The binder, a nanobody, covers a largely helical surface of a helix-hairpin-helix domain-containing protein from Ferrimonas lipolytica, where nonpolar side chains lie among charged ones. All structures and binding effects described here are predicted, and none has been measured.

Target sequence: MSADKGTTTAAVKAPVSATSKAQSSKNRVNINSASATQLANGLTGIGAKKAQAIVEFRSTHGKFKNINELSKVKGIGAELIAKNIERIAL

Starting binder sequence: QVKLQQSGGGLVQPGGSLRLSCAASESILGFVMVGWYRQAPGNQRELVATIIGDDLIYYADSVKGRFTISRDNAKNTVYLQMNNLEPGDTAVYYCNLHKLSGSGNWAGYWGQGTQVTVSS

This is the structural model for those sequences.
């Protein structure tokens, strides 16, 4: 009594196609309302100087209308925006 | 939800070219950031190129002048044209797209990865 049939094929899970996942950051920082301290604490690669520059920019030029306008702040370019994309709220 | 299907990788000799494609299962008009990352064995994933909004474009210094990112909204596809490939470009390449939902939350999506191997 040992009709042991077959190796159960161990299913090696190969992703057939990329499963899309919506990722929502719990710790987003609103660049139109956050203080310099909140910006520096919540955004990677943005310290006190850059955080203050964000606040000064929106005070003189009005609220950011889109994420691209953040690149107009001195010291903030596309690489830094990309690193923080899911941490930024408007 | 959104599925990203990558294609265009493979084995190529130094000096060769490849074009990577990342086709989305729905319109990419709402995607504010599209980009390409790569990861070699034993290394962290690094940003290679990105388009943010209409005209904010970034390339890593190691690929500047050789790689070109583009997006074709009509075909719902993001591309990475890679010219003059070097062995140091050997990696798995991932596309990454981000959109802002109606609730104001970001949603990020990753392709499955495609191997690029530059070897004689």
């Amino acid at each position: 009594m040992s009709a042991d049939k077959g190796t159960t094929t161990a299913a090696v899970k190969a992703p057939v196609s990329a499963t899309s996942k919506a990722q929502s950051s719990k710790n987003r920082v609103n660049i139109n309302s956050a203080s310099a301290t909140q910006l520096a604490n919540g955004l990677t690669g943005i310290g006190a100087k850059k955080a203050q520059a964000i606040v000064e920019f929106r005070s003189t030029h009005g609220k950011f209308k889109n994420i691209n306008e953040l690149s107009k702040v001195k010291g903030i370019g596309a690489e830094l925006i990309a690193k923080n994309i899911e941490r930024i709220a408007l | 939800q959104v599925k990203l299907q990558q294609s265009g990788g493979g084995l190529v000799q130094p000096g060769g070219s490849l074009r990577l494609s990342c086709a989305a299962s729905e319109s990419i008009l709402g995607f504010v950031m599209v980009g390409w990352y790569r990861q070699a064995p034993g290394n962290q994933r690094e940003l290679v190129a990105t388009i943010i909004g209409d005209d904010l474009i970034y390339y890593a210094d190691s690929v500047k002048g050789r790689f070109t990112i583009s997006r074709d909204n009509a075909k719902n596809t993001v591309y990475l044209q890679m010219n003059n490939l070097e062995p140091g470009d050997t990696a798995v390449y991932y596309c990454n797209l981000h959109k802002l939902s109606g609730s104001g939350n970001w949603a990020g999506y990753w392709g499955q990865g495609t191997q690029v191997t530059v070897s004689s």

Residues are numbered sequentially along each chain, not by an antibody scheme. At the start, the binder's CDR2 loop lies over target N68 and A78 to A82, while CDR3 reaches target R28, I85 and E86. Each step edits the best design so far and is compared with it.

## Step 1: T50S and G108E

Are these edits expected to enhance or reduce affinity?

Result: They are expected to reduce it and are dropped. In CDR2, S50 only grazes target A82, as threonine did. In CDR3, G108's backbone hydrogen bond to target E86 gives way to a glutamate near that same acid. The binder shifts, and charge repulsion may contribute.

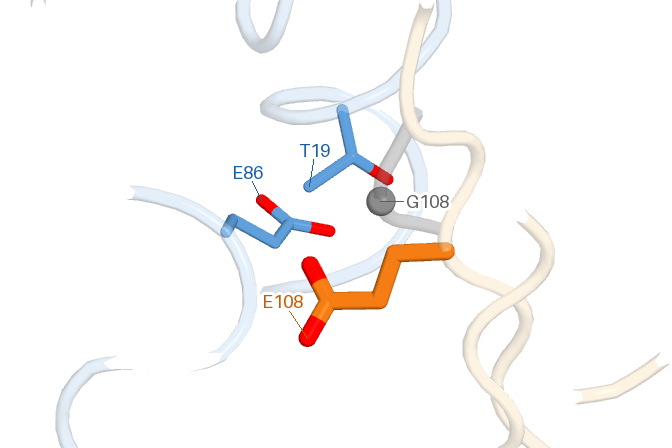
G108E is shown with target T19 and E86, the old side chain in gray, the new in orange and target residues in blue. The close-ups each come from a single predicted structure, whose polar contacts are dashed; a bond that most other predictions lack is treated as absent in the text.

## Step 2: Y58L

Is this variant a predicted improvement for binding?

Result: No, it is a large step backward and is dropped. Y58 in CDR2 rests against target A78 and E79 and hydrogen-bonds to E79. Leucine lacks both ring and hydroxyl, but the variant has no reliable placement, so the cause is uncertain.

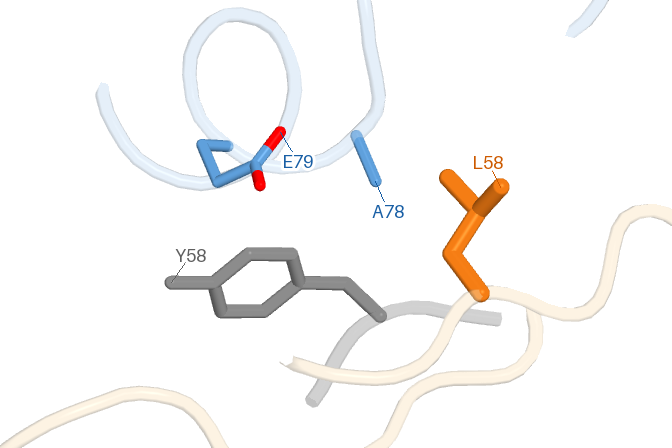
Y58L is shown with target A78 and E79.

## Step 3: I52T and L56N

Which way does predicted binding move?

Result: Sharply downward, so neither edit stays. In CDR2, I52 covers target A78, I81 and A82, and L56 meets target S71 and A78. Polar replacements probably suit this mostly nonpolar patch poorly, though the new complex cannot be modelled with confidence.

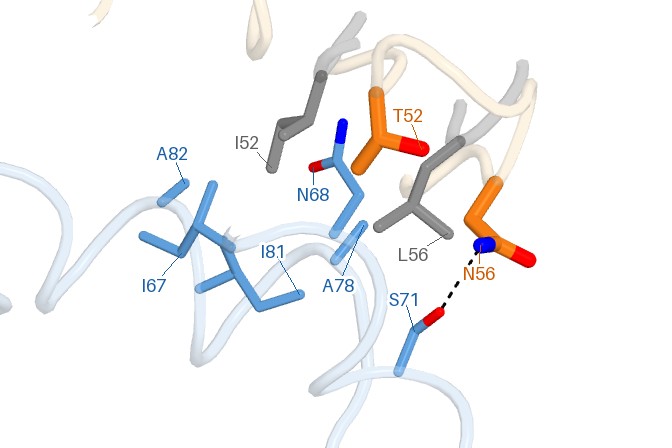
I52T and L56N are shown with target I67, N68, S71, A78, I81 and A82.

## Step 4: W106F

Is this edit expected to enhance or reduce affinity?

Result: It is expected to enhance it and is carried forward. W106 in CDR3 lay against target I85 and E86, hydrogen-bonding to the backbone of I85 and I88. Phenylalanine gives up those bonds but nestles among target I67, I85, I88 and L90, and its backbone bonds to target R28. Binder G104 switches from R28 to the backbone of target L90. The smaller, wholly nonpolar ring seems to fit this hydrophobic cluster better.

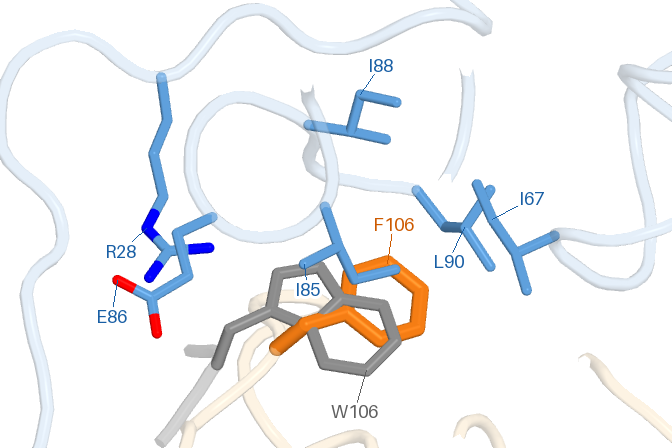
W106F is shown with target R28, I67, I85, E86, I88 and L90.

## Step 5: G104L and G108R

Is this pair a predicted improvement for binding?

Result: No, it is a major setback and is discarded. R108 turns a faint contact with target E86 into a salt bridge, but L104 loses glycine's backbone bond to target L90. The binder moves, and its F106 leaves target I67. CDR3 may need the flexibility of one or both glycines.

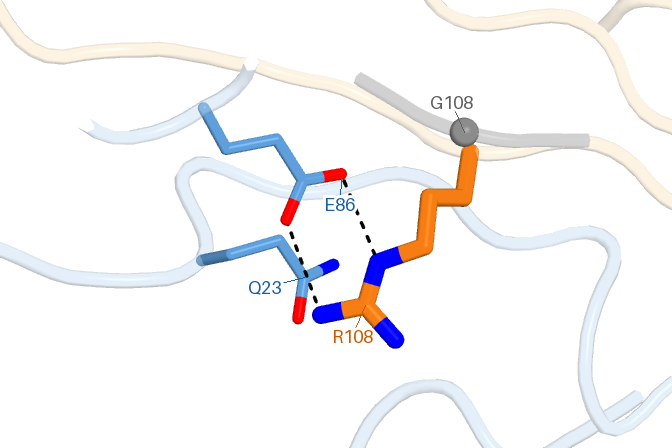
G108R is shown with target Q23 and E86, the old binder overlaid on the new pose.

## Step 6: T50L and N105Y

Which way does predicted binding move?

Result: Upward, and both edits are kept. T50 hardly reached target A82, whereas leucine sits against both A78 and A82, plausibly filling space over these small alanines. Y105 in CDR3 leans on target R28, as asparagine did. Binder V32 also gains contact with target I67. This step cannot divide the credit between the edits.

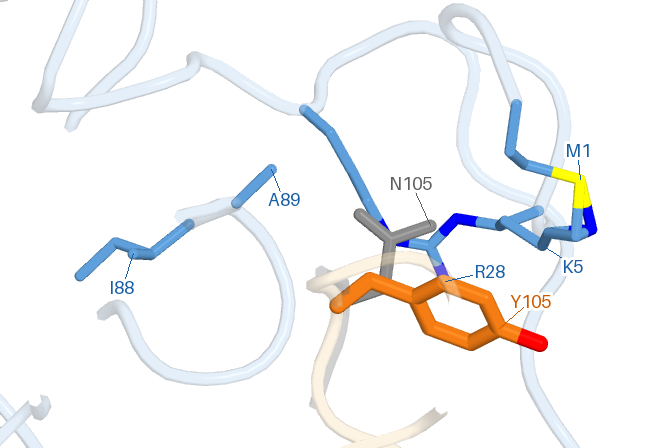
N105Y is shown with target M1, K5, R28, I88 and A89, the old binder overlaid on the new pose.

## Step 7: L56I and L100I

Are these edits expected to enhance or reduce affinity?

Result: They are expected to do neither, so both leucines stay. As the binder shifts, position 56 trades target A78 for N68, and position 100 in CDR3 loosens its contact with target L90. Preserving size and nonpolar character may be enough here.

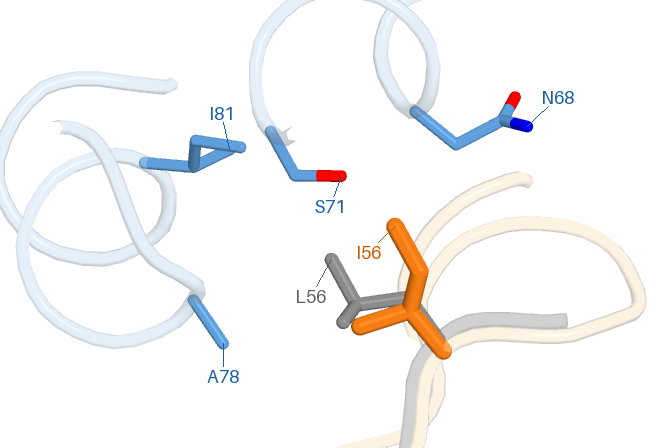
L56I is shown with target N68, S71, A78 and I81.

## Step 8: Y58V and H98R

Is this variant a predicted improvement for binding?

Result: No, it falls far behind and is dropped. V58 keeps target A78 but loses E79. In CDR3, R98 still meets target I85 and replaces histidine's hydrogen bond to target E86 with a salt bridge. The binder repositions, and its M33, L47 and L50 lose contacts, perhaps because the longer arginine needs room.

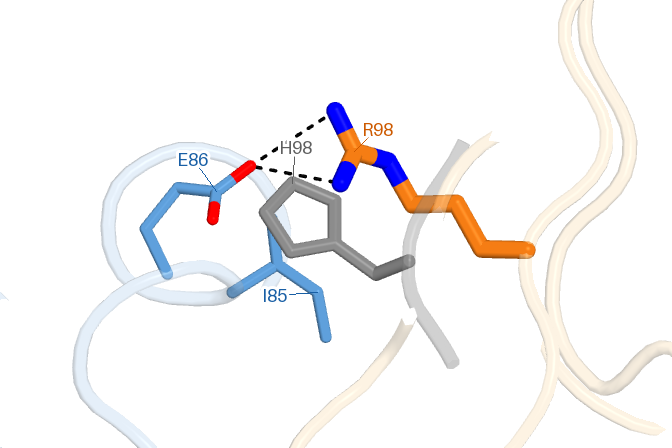
H98R is shown with target I85 and E86.

## Step 9: L50Y

Which way does predicted binding move?

Result: Downward, so leucine stays. Tyrosine retains target A82 but loses A78, and binder L47, in the framework, slides from target E79 to A82 and K83. The ring is probably too bulky for leucine's space.

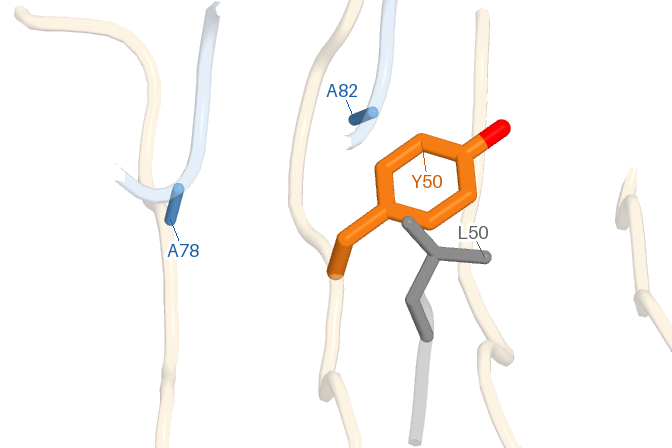
L50Y is shown with target A78 and A82.

## Step 10: Y58A and A107V

Are these edits expected to enhance or reduce affinity?

Result: Little change is expected, and neither is adopted. A58 loses target E79 and only brushes A78, while position 107 in CDR3 has no lasting target contact with either side chain. The tyrosine's hydrogen bond thus appears dispensable here. The contacts do not explain why this pair is tolerated when Y58L was not.

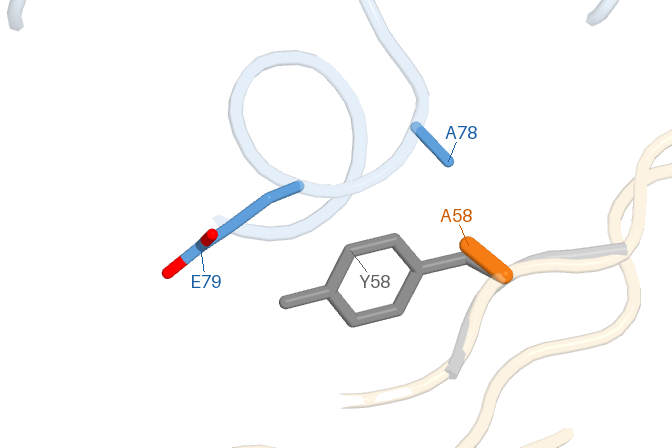
Y58A is shown with target A78 and E79.

## Step 11: I52T

Is this edit a predicted improvement for binding?

Result: No, it is a step backward and is dropped. Isoleucine spans target N68, A78 and I81, but threonine keeps only N68, and the binder shifts. This single edit suggests that position 52 needs nonpolar reach to cover A78 and I81.

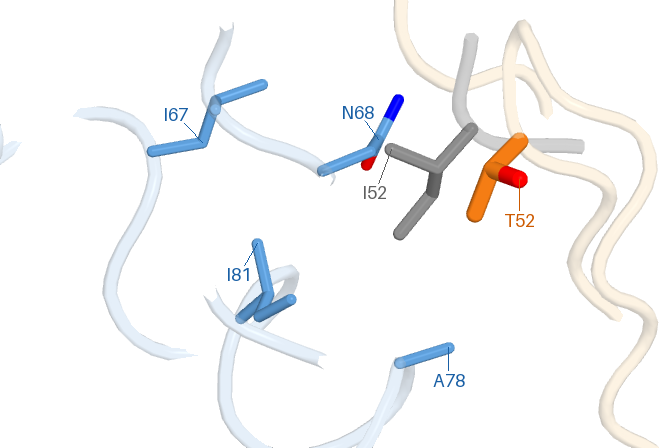
I52T is shown with target I67, N68, A78 and I81.

## Step 12: Y105D

Which way does predicted binding move?

Result: It stays about level, so tyrosine remains. Aspartate keeps the contact with target R28 and adds a salt bridge. The cost of shedding water from both charges may offset their attraction. Tyrosine's dispensability also hints that T50L mattered more in step 6.

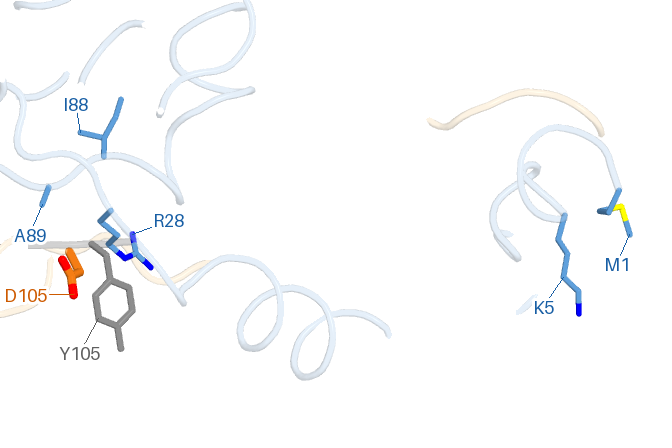
Y105D is shown with target M1, K5, R28, I88 and A89.

## Step 13: I52A and Y58K

Are these edits expected to enhance or reduce affinity?

Result: They are expected to reduce it greatly and are discarded. A52 loses target I81 and scarcely reaches N68 and A78. K58 only skims target A78 and E79, forming no salt bridge despite its charge. Thinner packing at either position could explain the decline.

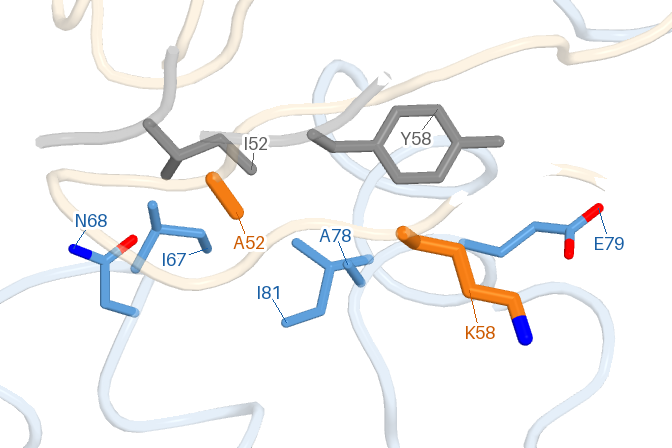
I52A and Y58K are shown with target I67, N68, A78, E79 and I81.

## Step 14: I52V and G108L

Is this pair a predicted improvement for binding?

Result: No, it is far worse and is dropped. The shorter V52 keeps target N68 and A78 but misses I81. L108 loses glycine's backbone bond to target E86, and binder H98 also parts from E86 as the binder moves. Either edit could be responsible.

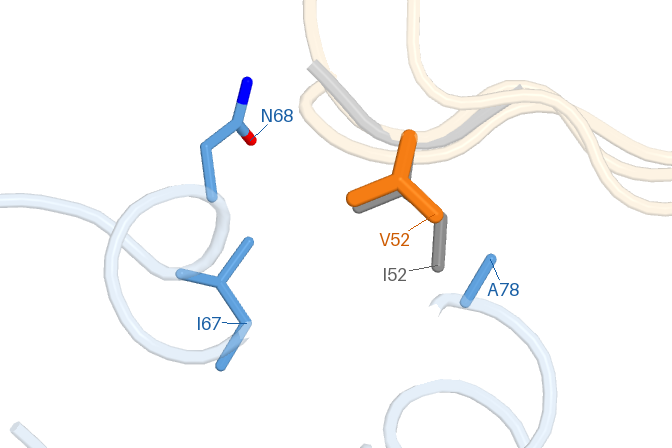
I52V is shown with target I67, N68 and A78, the old binder overlaid on the new pose.

## Step 15: G53T and D55W

Which way does predicted binding move?

Result: Hardly at all, and neither edit is kept. Both original CDR2 residues only grazed target N68. T53 now hydrogen-bonds to it, and W55 lies against target N68 and K72. Binder V32 loses target I67, which may cancel the gains along this polar edge.

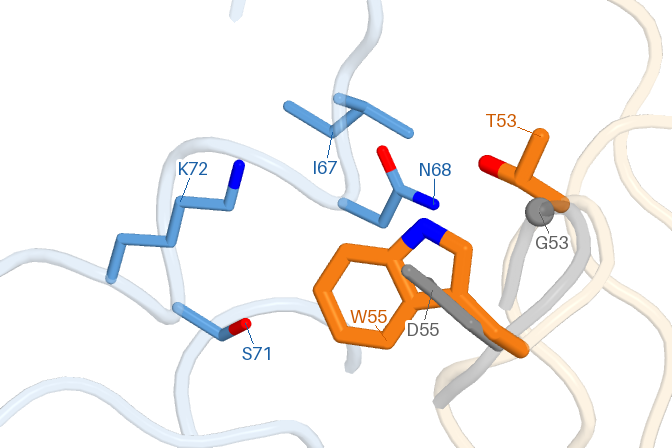
G53T and D55W are shown with target I67, N68, S71 and K72.

## Step 16: F106L

Is this edit expected to enhance or reduce affinity?

Result: It is expected to reduce it steeply, so phenylalanine stays. Leucine retains target I85 but loses I67, I88 and L90. Being hydrophobic is apparently not enough, since leucine seems too small to span the cluster.

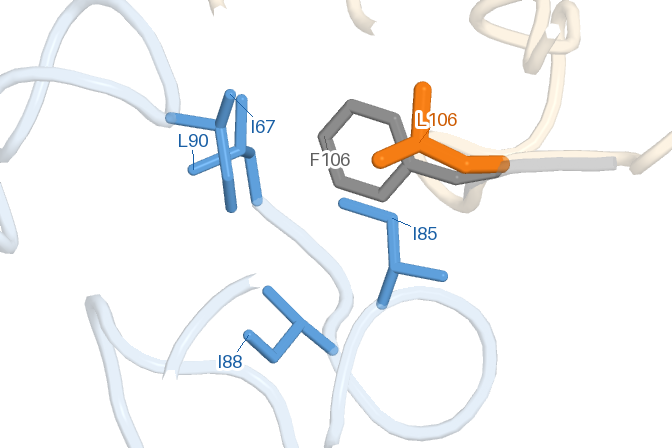
F106L is shown with target I67, I85, I88 and L90.

## Step 17: L50M

Is this variant a predicted improvement for binding?

Result: No, it loses ground and is dropped. Methionine gives up target A78 and makes only slight contact with A82, while binder Y58 loses its hydrogen bond to target E79. Leucine's branched shape probably fills this space better than a flexible, unbranched chain.

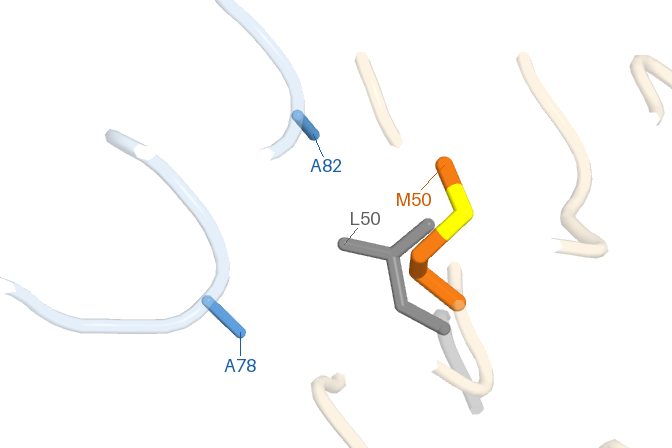
L50M is shown with target A78 and A82.

## Step 18: L50A and G104M

Which way does predicted binding move?

Result: Far downward, and both edits are discarded. A50 loses target A78 and A82, and the binder resettles. M104 preserves the backbone bond to target L90, so the gap at position 50 is a plausible cause, though not an isolated one.

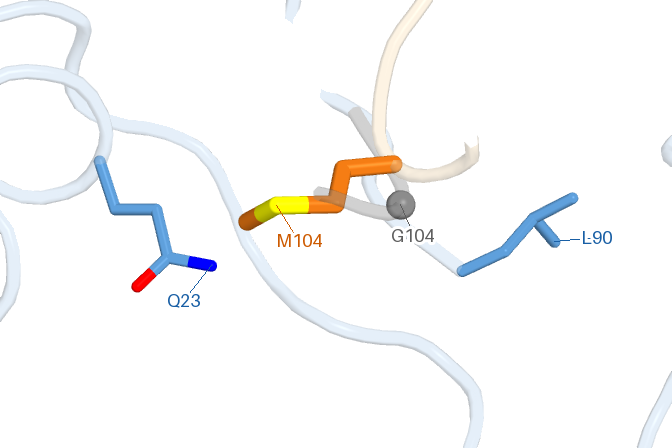
G104M is shown with target Q23 and L90.

## The overall best design

The design from step 6, carrying T50L, N105Y and W106F, is the overall best. It is predicted to bind far better than the start, with a confidently modelled interface.

Final binder sequence: QVKLQQSGGGLVQPGGSLRLSCAASESILGFVMVGWYRQAPGNQRELVALIIGDDLIYYADSVKGRFTISRDNAKNTVYLQMNNLEPGDTAVYYCNLHKLSGSGYFAGYWGQGTQVTVSS

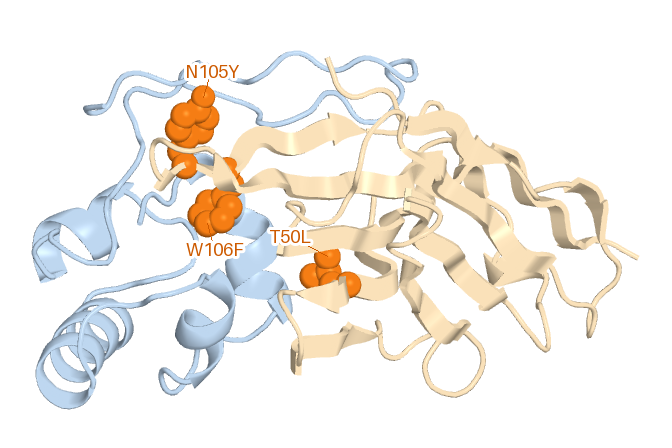
The final complex shows the target in pale blue, the binder in pale orange and side chains that differ from the start as orange spheres.

## What this target wants

The predictions favor closely fitted nonpolar side chains on two patches. Against target I67, I85, I88 and L90, binder position 106 does best with phenylalanine, ahead of tryptophan and leucine. Over target A78, I81 and A82, they favor leucine at binder position 50 and isoleucine at 52. Avoid smaller or more polar residues at 52, and tyrosine or methionine at 50.

Keeping binder H98, G104 and G108, which hydrogen-bond to target E86 or L90, is the cautious choice, although their replacements all came in pairs. Binder Y58 is also safest retained, despite one tolerated variant with alanine. Binder positions 53, 55, 105 and 107 appear more permissive. No variant that adds a salt bridge improves predicted binding, so avoid sacrificing nonpolar fit to gain one.